Engineer: What is the target?

Analyst: A bacterial protein containing a restriction system Mrr-like N-terminal domain. Our sequence may be just one domain of it.

Engineer: And the site?

Analyst: It spans helices, strands and loops, mixing hydrophobic and charged side chains. All structures and binding effects here are computed, not measured.

Engineer: The target sequence is: MDSNQSLEQRVVNLEQRVSSLENLFKGSVPSVSATKQISAKEYLLEKGPKSAVEKTLFLGAYLEKYKGRESFTVDDLRGEFRAAREPSPANINDMINKNIKKGFFMEGGTKDEKKTWLLTATGEKFLDSKNE

The starting antibody Fv is: VH: DVQLQESGPSLVKPSQTLSLTCSVTGDTSKQDWWSWIRKFPGNRLEYMGYVLNEDITHYNPSLKSRISITRDTSKNQYYLDLNSVTTEDTATYYCANNPFDYWGQGTLVTVSA VL: DIVLTQSPATLSVTPGNSVSLSCRASQSVRNRLHWYQQKSHESPRLLIKARNTLASGIPSRFSGSGSGTDFTLSINSVETEDFGMYFCQQYYDLPPTFGGGTKLEIK

Here is the predicted structure of the unmutated complex.
């Protein structure tokens, strides 16, 4: 009875502590704090309703800022659309290219034979101005 | 693997247009981002610009009124045009893929009267 | 434009010794710094990606460290093929910019 509830609570606490420790060990010195204080959906709601191009930009920033990614893939973005309960664009690469044309994204190199992307300083400044 | 090779004139007169070609061979299926970089006498490197998907370009602001980068996907080539050159444009010109994992061998272009 | 300042301009070393090359940025570039090697009569070759990740085929005697504005390329036990020019390059702001280079030469 009470011991079963206590055991479940203890397991959840231990899983959270293990997850936190695993995040600390993902790199010798993490350059980005991977804190999950805010969900992808909460992040998009904070920034307001957006076009698919803008949502892609904001989710790219979310991946860098809150998920600790140095760069992100199309699959990373598709996952964040799903996590935010947003319809995934039919062509995420087209959304990426539109953000590149605006100067907000650039290539991040290749990881495990997959293309990656990242926000430019211009893209970051654009996002900061939307908060003001 | 991808291989790049620059071609074009080695000598250009001031006020003319410098035109270079980058020929690309190998597997380009993962490569959409095509750049030009130059190295001045004295070892200073300068990023000039890129073309992505034939129609998305970015140019170094120091060159934006003089530079054009274009691509012909049917020939696996991309091009640099630099207008109104001066002797200060004398440099070794490299084409490169982005990120700059693959570089051409470079071609020295001298601008001299 | 973000200015990258490399020091020293020239570094003379006896093979077998270790060296460190410095790159300082005029403003934070976070971790977005690459290192390149260029030997005489060759094209630049990517050595280190994202401040500390070895590029494919680069020996483990090369390593990178730093963040923000201060970065270091280290070569442990320099070999004769390591002599040449070394450049840092930021990719945080457009246009990407390069440092002025450090020449590594035999003592």
């Amino acid at each position: 009875m009470d011991s079963n509830q206590s055991l479940e609570q203890r397991v959840v606490n231990l899983e959270q502590r293990v997850s936190s420790l695993e995040n600390l060990f993902k790199g010798s010195v993490p350059s980005v704090s991977a804190t999950k204080q805010i969900s992808a959906k909460e992040y998009l709601l904070e920034k307001g309703p957006k076009s698919a191009v803008e949502k892609t930009l904001f989710l790219g920033a979310y991946l860098e800022k809150y998920k600790g990614r140095e760069s992100f893939t199309v699959d990373d973005l598709r996952g964040e659309f799903r996590a935010a309960r947003e319809p995934s664009p039919a062509n995420i690469n087209d959304m990426i290219n539109k953000n590149i044309k605006k100067g907000f994204f650039m290539e991040g190199g290749t990881k495990d034979e997959k293309k990656t992307w990242l926000l430019t300083a211009t893209g970051e400044k654009f996002l900061d101005s939307k908060n003001e | 693997d991808v291989q790049l090779q620059e071609s074009g004139p080695s000598l250009v007169k001031p006020s003319q247009t410098l035109s270079l070609t980058c020929s690309v061979t190998g597997d380009t299926s993962k490569q959409d981002w095509w750049s030009w970089i130059r190295k001045f006498p004295g070892n200073r490197l300068e990023y000039m610009g890129y073309v992505l998907n034939e129609d998305i370009t970015h140019y170094n602001p120091s060159l934006k009124s003089r530079i054009s980068i274009t691509r012909d996907t049917s020939k696996n080539q991309y091009y640099l045009d630099l207008n109104s050159v001066t002797t200060e444009d004398t440099a070794t010109y490299y084409c490169a893929n982005n990120p700059f994992d693959y570089w051409g061998q470079g071609t020295l272009v001298t601008v001299s009267a | 434009d973000i200015v990258l300042t490399q020091s020293p301009a020239t570094l003379s070393v006896t093979p077998g010794n270790s060296v460190s090359l410095s790159c300082r940025a005029s403003q934070s570039v976070r971790n977005r710094l690459h290192w390149y090697q260029q030997k005489s009569h060759e094209s630049p070759r990517l050595l280190i990606k994202a401040r500390n990740t070895l590029a494919s085929g680069i020996p483990s005697r090369f390593s990178g460290s730093g963040s923000g504005t201060d970065f270091t390329l280290s070569i442990n036990s320099v070999e004769t093929e390591d002599f040449g020019m070394y450049f840092c390059q930021q990719y945080y702001d457009l246009p990407p910019t390069f440092g002025g280079g450090t020449k590594l030469e035999i003592k």

Numbering runs sequentially along each chain, and antibody residues carry VH or VL. What does VH N53P + VL N31Q do?

Analyst: Neither asparagine has a steady target contact, and the pair is predicted to be tolerated, ranking about level. VH Pro53 only grazes target Asn97, and VL Gln31 finds no lasting partner. We keep the start as the working design.

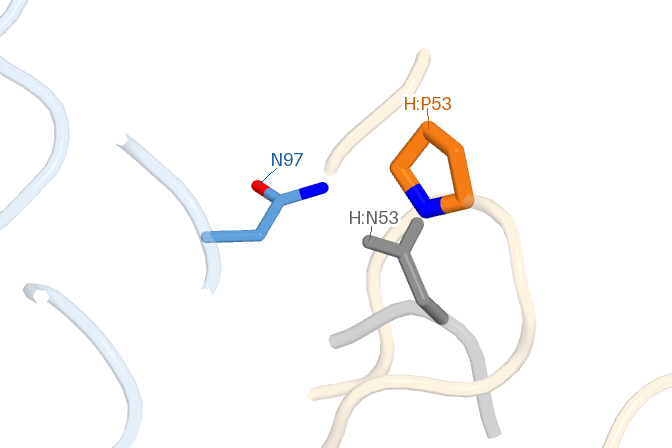
VH N53P near target Asn97, with the old side chain gray, the new one orange and target residues blue. The close-ups each come from a single predicted structure, whose polar contacts are dashed; the text goes by what most predictions agree on, which may be fewer bonds.

Engineer: How about VH D32S + VL R30Y?

Analyst: VH Asp32 forms a salt bridge with target Lys115, and VL Arg30 with target Glu124. The predicted effect is strongly negative. The variant cannot be placed reliably, perhaps because two charge pairs vanish together.

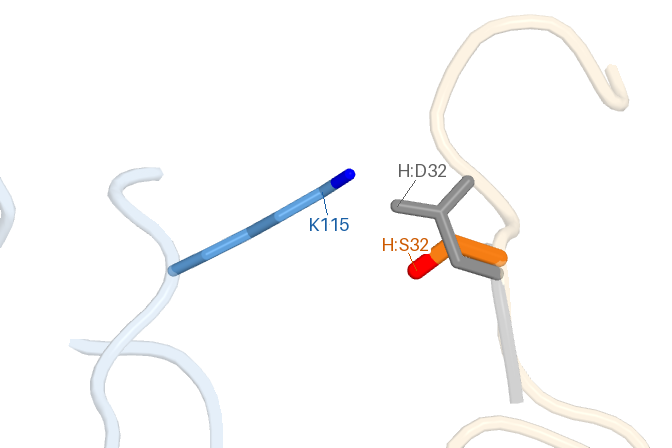
VH D32S with target Lys115, overlaid on the earlier design's pose.

Engineer: And VH P99K + VL R30Y?

Analyst: VH Pro99 brushes target Glu107, while VL Arg30 pairs with Glu124. This ranks far worse, again without a trustworthy pose. The shared mutation casts suspicion on losing the arginine, though neither round isolates it.

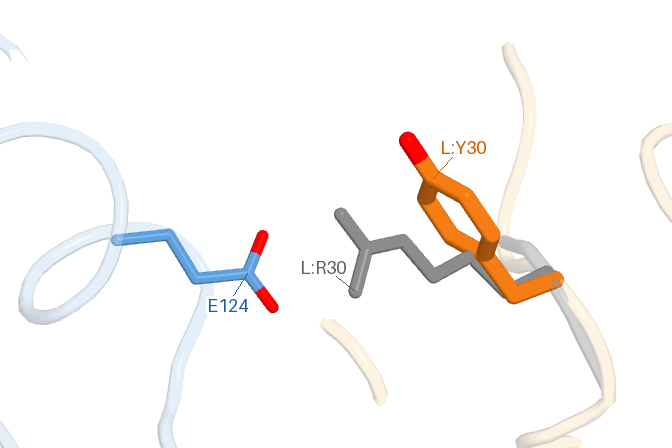
VL R30Y with target Glu124, overlaid on the earlier design's pose.

Engineer: What about VH P99V + VL Y92F?

Analyst: Besides VH Pro99's light touch, this involves VL Tyr92, which lies against target Ala121 and Glu124. It hydrogen-bonds to Glu124 and, backbone to backbone, to Ala121. The pair is predicted to weaken binding. VH Val99 packs against Glu107, and VL Phe92 keeps everything but the Glu124 hydrogen bond. The pose also moves, so the missing hydroxyl may not be the cause.

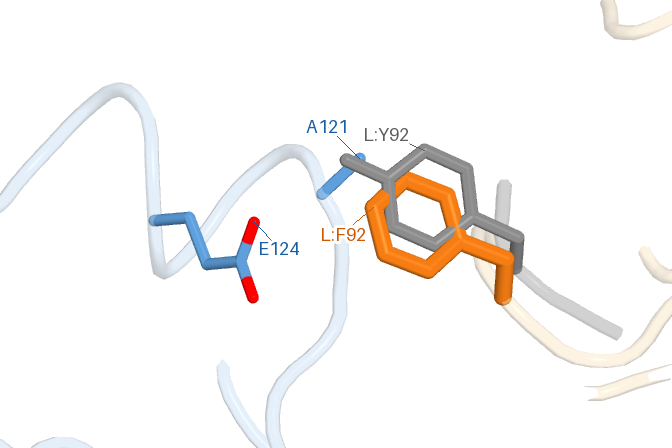
VL Y92F beside target Ala121 and Glu124.

Engineer: What happens with VL R30M + R32F?

Analyst: VL Arg30 pairs with Glu124. VL Arg32 bridges to target Glu64, rests on Leu118 and hydrogen-bonds to the Leu119 backbone. Replacing both is predicted to be very damaging. No dependable pose emerges, plausibly because neutral, hydrophobic side chains cannot complement those glutamates.

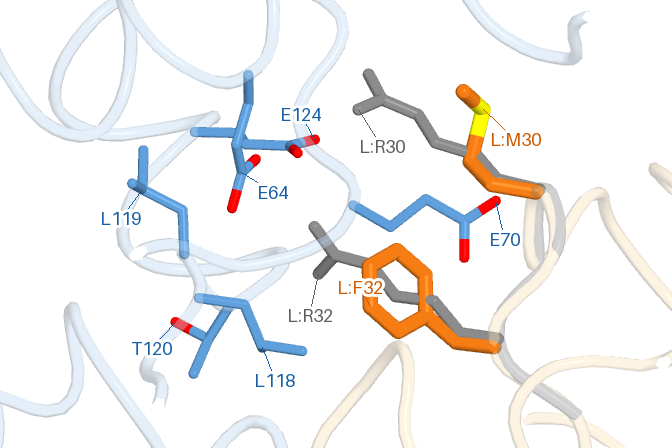
VL R30M + R32F overlaid on the earlier design's pose, with target Glu64, Glu70, Leu118, Leu119, Thr120 and Glu124.

Engineer: How does VH W33F + VL Y92L fare?

Analyst: VH Trp33 sits against target Met106, Glu107 and Trp117, and VL Tyr92 holds Ala121 and Glu124. The pair is predicted to be advantageous and becomes the working design. In a shifted pose, VH Phe33 meets target Ile100 and Glu107. VL Leu92 gives up Glu124 but keeps both Ala121 interactions, and VL Asp93 gains a hydrogen bond to that residue's backbone. Smaller side chains may let the loops settle better.

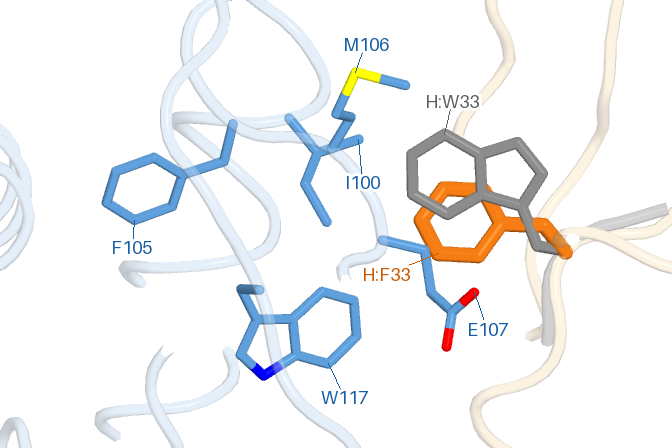
VH W33F among target Ile100, Phe105, Met106, Glu107 and Trp117.

Engineer: From there, VH F33R + VL L94F?

Analyst: VH Phe33 contacts Ile100 and Glu107, and VL Leu94 contacts target Met106 and Thr120. The variant ranks much worse. VH Arg33 gains a salt bridge to Glu107 but loses Ile100, while VL Phe94 retains only Met106. The pose changes, bringing VH Asp32 near the like-charged Glu107 and taking VH Ile56 off target Lys101. The new bridge apparently cannot repay those costs.

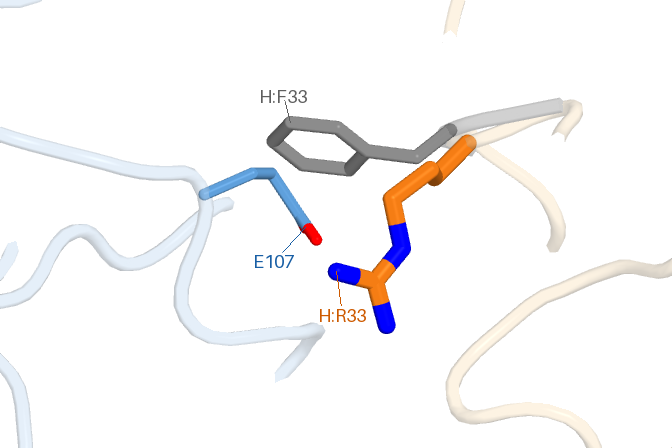
VH F33R with target Glu107, the old binder overlaid on the new pose.

Engineer: What of VL L92G + D93Q?

Analyst: Both original residues pack against Ala121. VL Asp93 also hydrogen-bonds to the Ala121 and Thr122 backbones and to Thr122's side chain. The predicted effect is sharply negative. VL Gly92 keeps just the backbone bond, VL Gln93 keeps just the packing, and VH Phe33 leaves Ile100. Glycine offers no side chain to pack, and glutamine probably fits the short aspartate's hydrogen-bond geometry poorly.

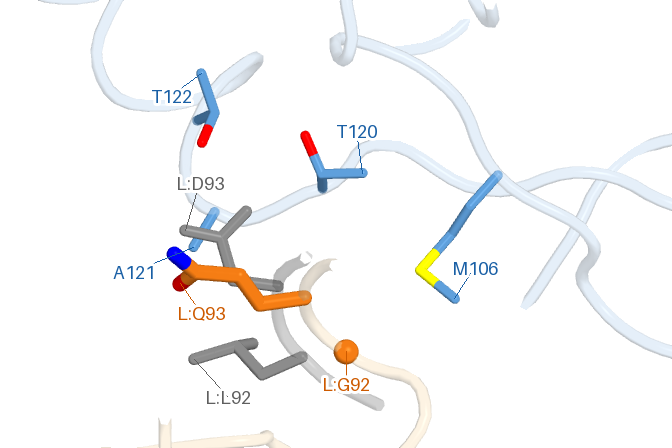
VL L92G + D93Q near target Met106, Thr120, Ala121 and Thr122.

Engineer: And VH Q31F + D32G?

Analyst: VH Gln31 leans on Lys115, and VH Asp32 pairs with its charge. Binding is predicted to weaken. VH Phe31 hardly reaches the lysine and VH Gly32 has no steady contact, so the loop seems to surrender Lys115 without compensation.

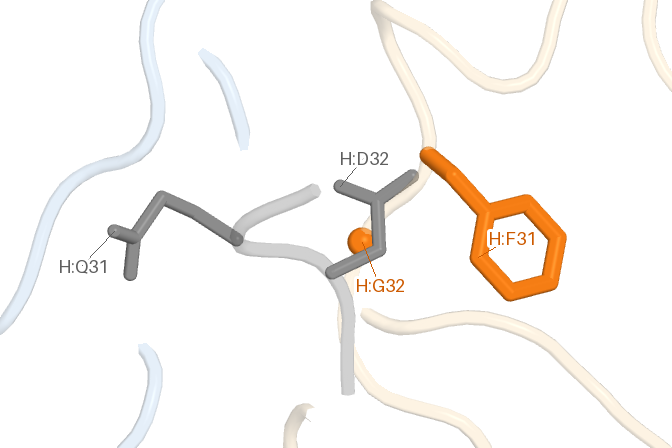
VH Q31F + D32G, the old binder overlaid on the new pose, with no target residue close enough to draw.

Engineer: What does VH D32S + VL P96L give?

Analyst: VH Asp32 has its Lys115 bridge, while VL Pro96 has no regular partner. This ranks better, and we carry both mutations forward. VH Ser32 hydrogen-bonds to and packs against Lys115, and VL Leu96 just reaches Met106, although VL Asp93's Ala121 hydrogen bond and VL Leu94's Thr120 contact go. A small polar residue can apparently replace the charge here. That points further toward VL R30Y in the second round, though the background differs.

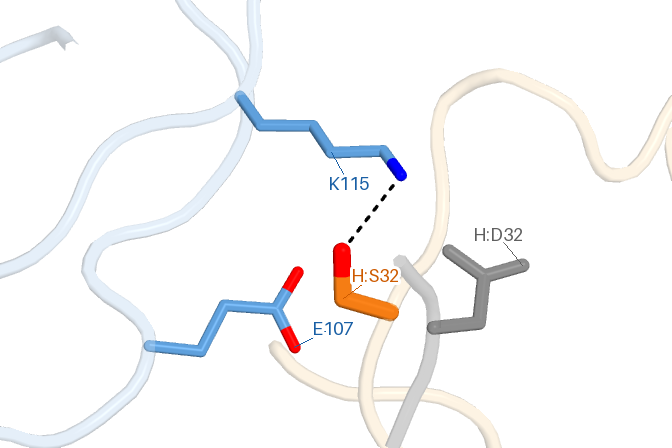
VH D32S beside target Glu107 and Lys115.

Engineer: How about VH L52T + VL R32F?

Analyst: VH Leu52 skims Asn97 and Ile100, and VL Arg32 engages Glu64, Leu118 and Leu119. The pair is predicted to be highly damaging. VH Thr52 falls out of steady contact, and VL Phe32 keeps only Leu118, its ring unable to supply the charge or hydrogen bond. VL Arg30 takes over Glu64 and the Leu119 backbone, suggesting that this spot favors a positive hydrogen-bond donor.

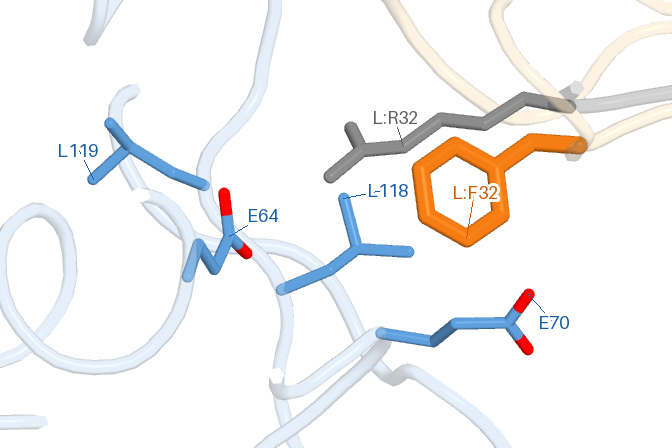
VL R32F among target Glu64, Glu70, Leu118 and Leu119.

Engineer: And VH F33L + VL L92Y?

Analyst: VH Phe33 now packs against Ile100, Met106 and Glu107, with a backbone hydrogen bond to Glu107. VL Leu92 holds Ala121. The predicted effect is negative. VL Tyr92 recovers Glu124, but VH Leu33 retains only Glu107. Losing the ring's hydrophobic reach may outweigh the restored hydrogen bond.

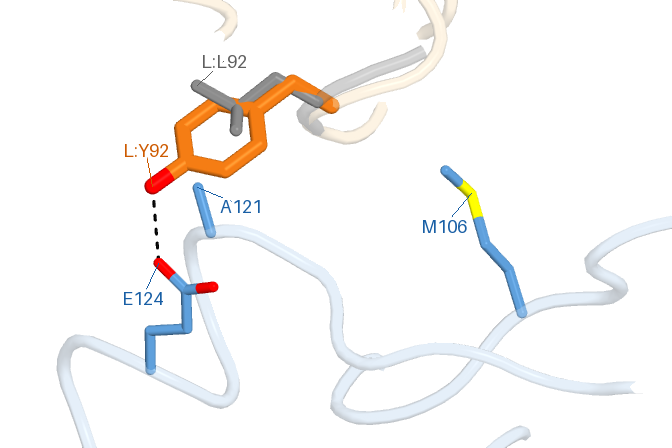
VL L92Y beside target Met106, Ala121 and Glu124.

Engineer: What about VH N98G + P99I?

Analyst: VH Asn98 rests against Glu107, and VH Pro99 against target Gly109. Together the mutations are predicted to strengthen binding, and they join the working design. VH Gly98 mostly withdraws, while VH Ile99 packs against Glu107. VH Ser32 gains a hydrogen bond to Glu107 and VH Gln31 meets Trp117, though VH Lys30 loses its salt bridge to target Glu113. Glycine may make room for this rearrangement, but neither mutation is tested alone.

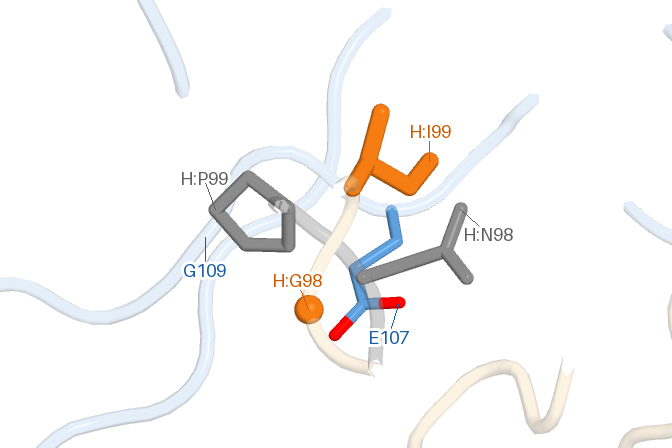
VH N98G + P99I near target Glu107 and Gly109.

Engineer: And VH I99L + VL D93G?

Analyst: VH Ile99 packs against Glu107, while VL Asp93 touches Ala121 and hydrogen-bonds to Thr122. This ranks far worse. VH Leu99 and VL Gly93 scarcely meet Glu107 and Ala121, respectively, and the Thr122 bonds disappear. The Glu113 bridge returns, but the new VH Gln31 and VH Ser32 contacts go. Both side-chain shape and lost hydrogen bonds could contribute.

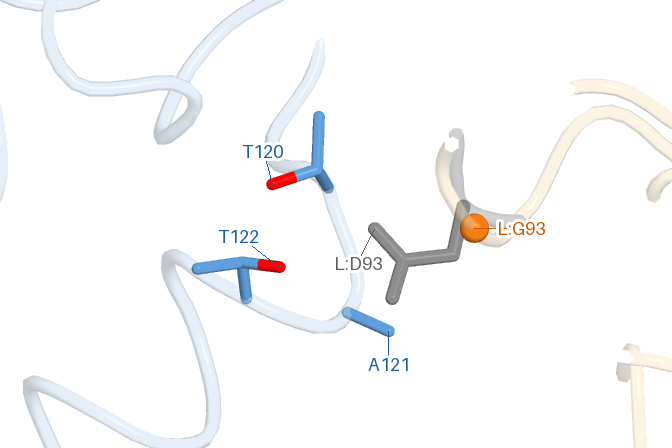
VL D93G near target Thr120, Ala121 and Thr122.

Engineer: Which design is best overall?

Analyst: The one carrying VH D32S + W33F + N98G + P99I and VL Y92L + P96L. It ranks far better than the start, with a confidently predicted interface.

Its sequence is: VH: DVQLQESGPSLVKPSQTLSLTCSVTGDTSKQSFWSWIRKFPGNRLEYMGYVLNEDITHYNPSLKSRISITRDTSKNQYYLDLNSVTTEDTATYYCANGIFDYWGQGTLVTVSA VL: DIVLTQSPATLSVTPGNSVSLSCRASQSVRNRLHWYQQKSHESPRLLIKARNTLASGIPSRFSGSGSGTDFTLSINSVETEDFGMYFCQQYLDLPLTFGGGTKLEIK

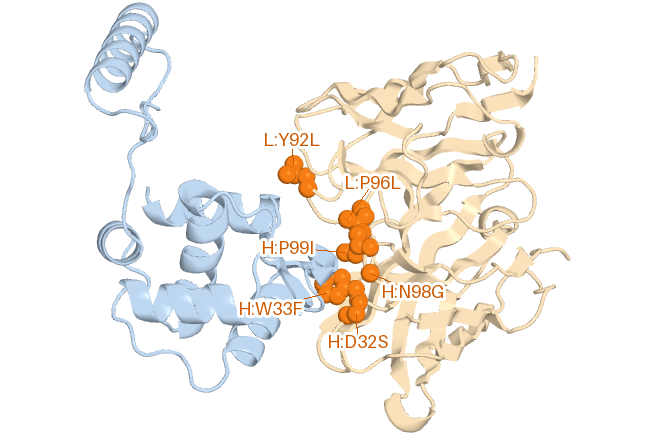
The final complex, with the target pale blue, the binder pale orange and side chains differing from the start as orange spheres.

Engineer: So what does this target want?

Analyst: The predictions favor VL Arg30 and Arg32 facing Glu124 and Glu64, with VL Leu92 and Asp93 holding Ala121 and Thr122. Hydrophobic side chains cover the rest: VH Phe33 on Ile100 and Met106, VH Leu52 and Ile56 on Ile100, and VL Tyr91, Leu94 and Leu96 on Met106. Around Glu107, they favor a small polar VH Ser32, with VH Gly98 beside a branched VH Ile99.

Since the mutations come in pairs, individual preferences remain inferences. The predictions discourage replacing either VL arginine, removing VL Asp93's hydrogen bonds, or trading VH Phe33's ring for a charge or a smaller side chain.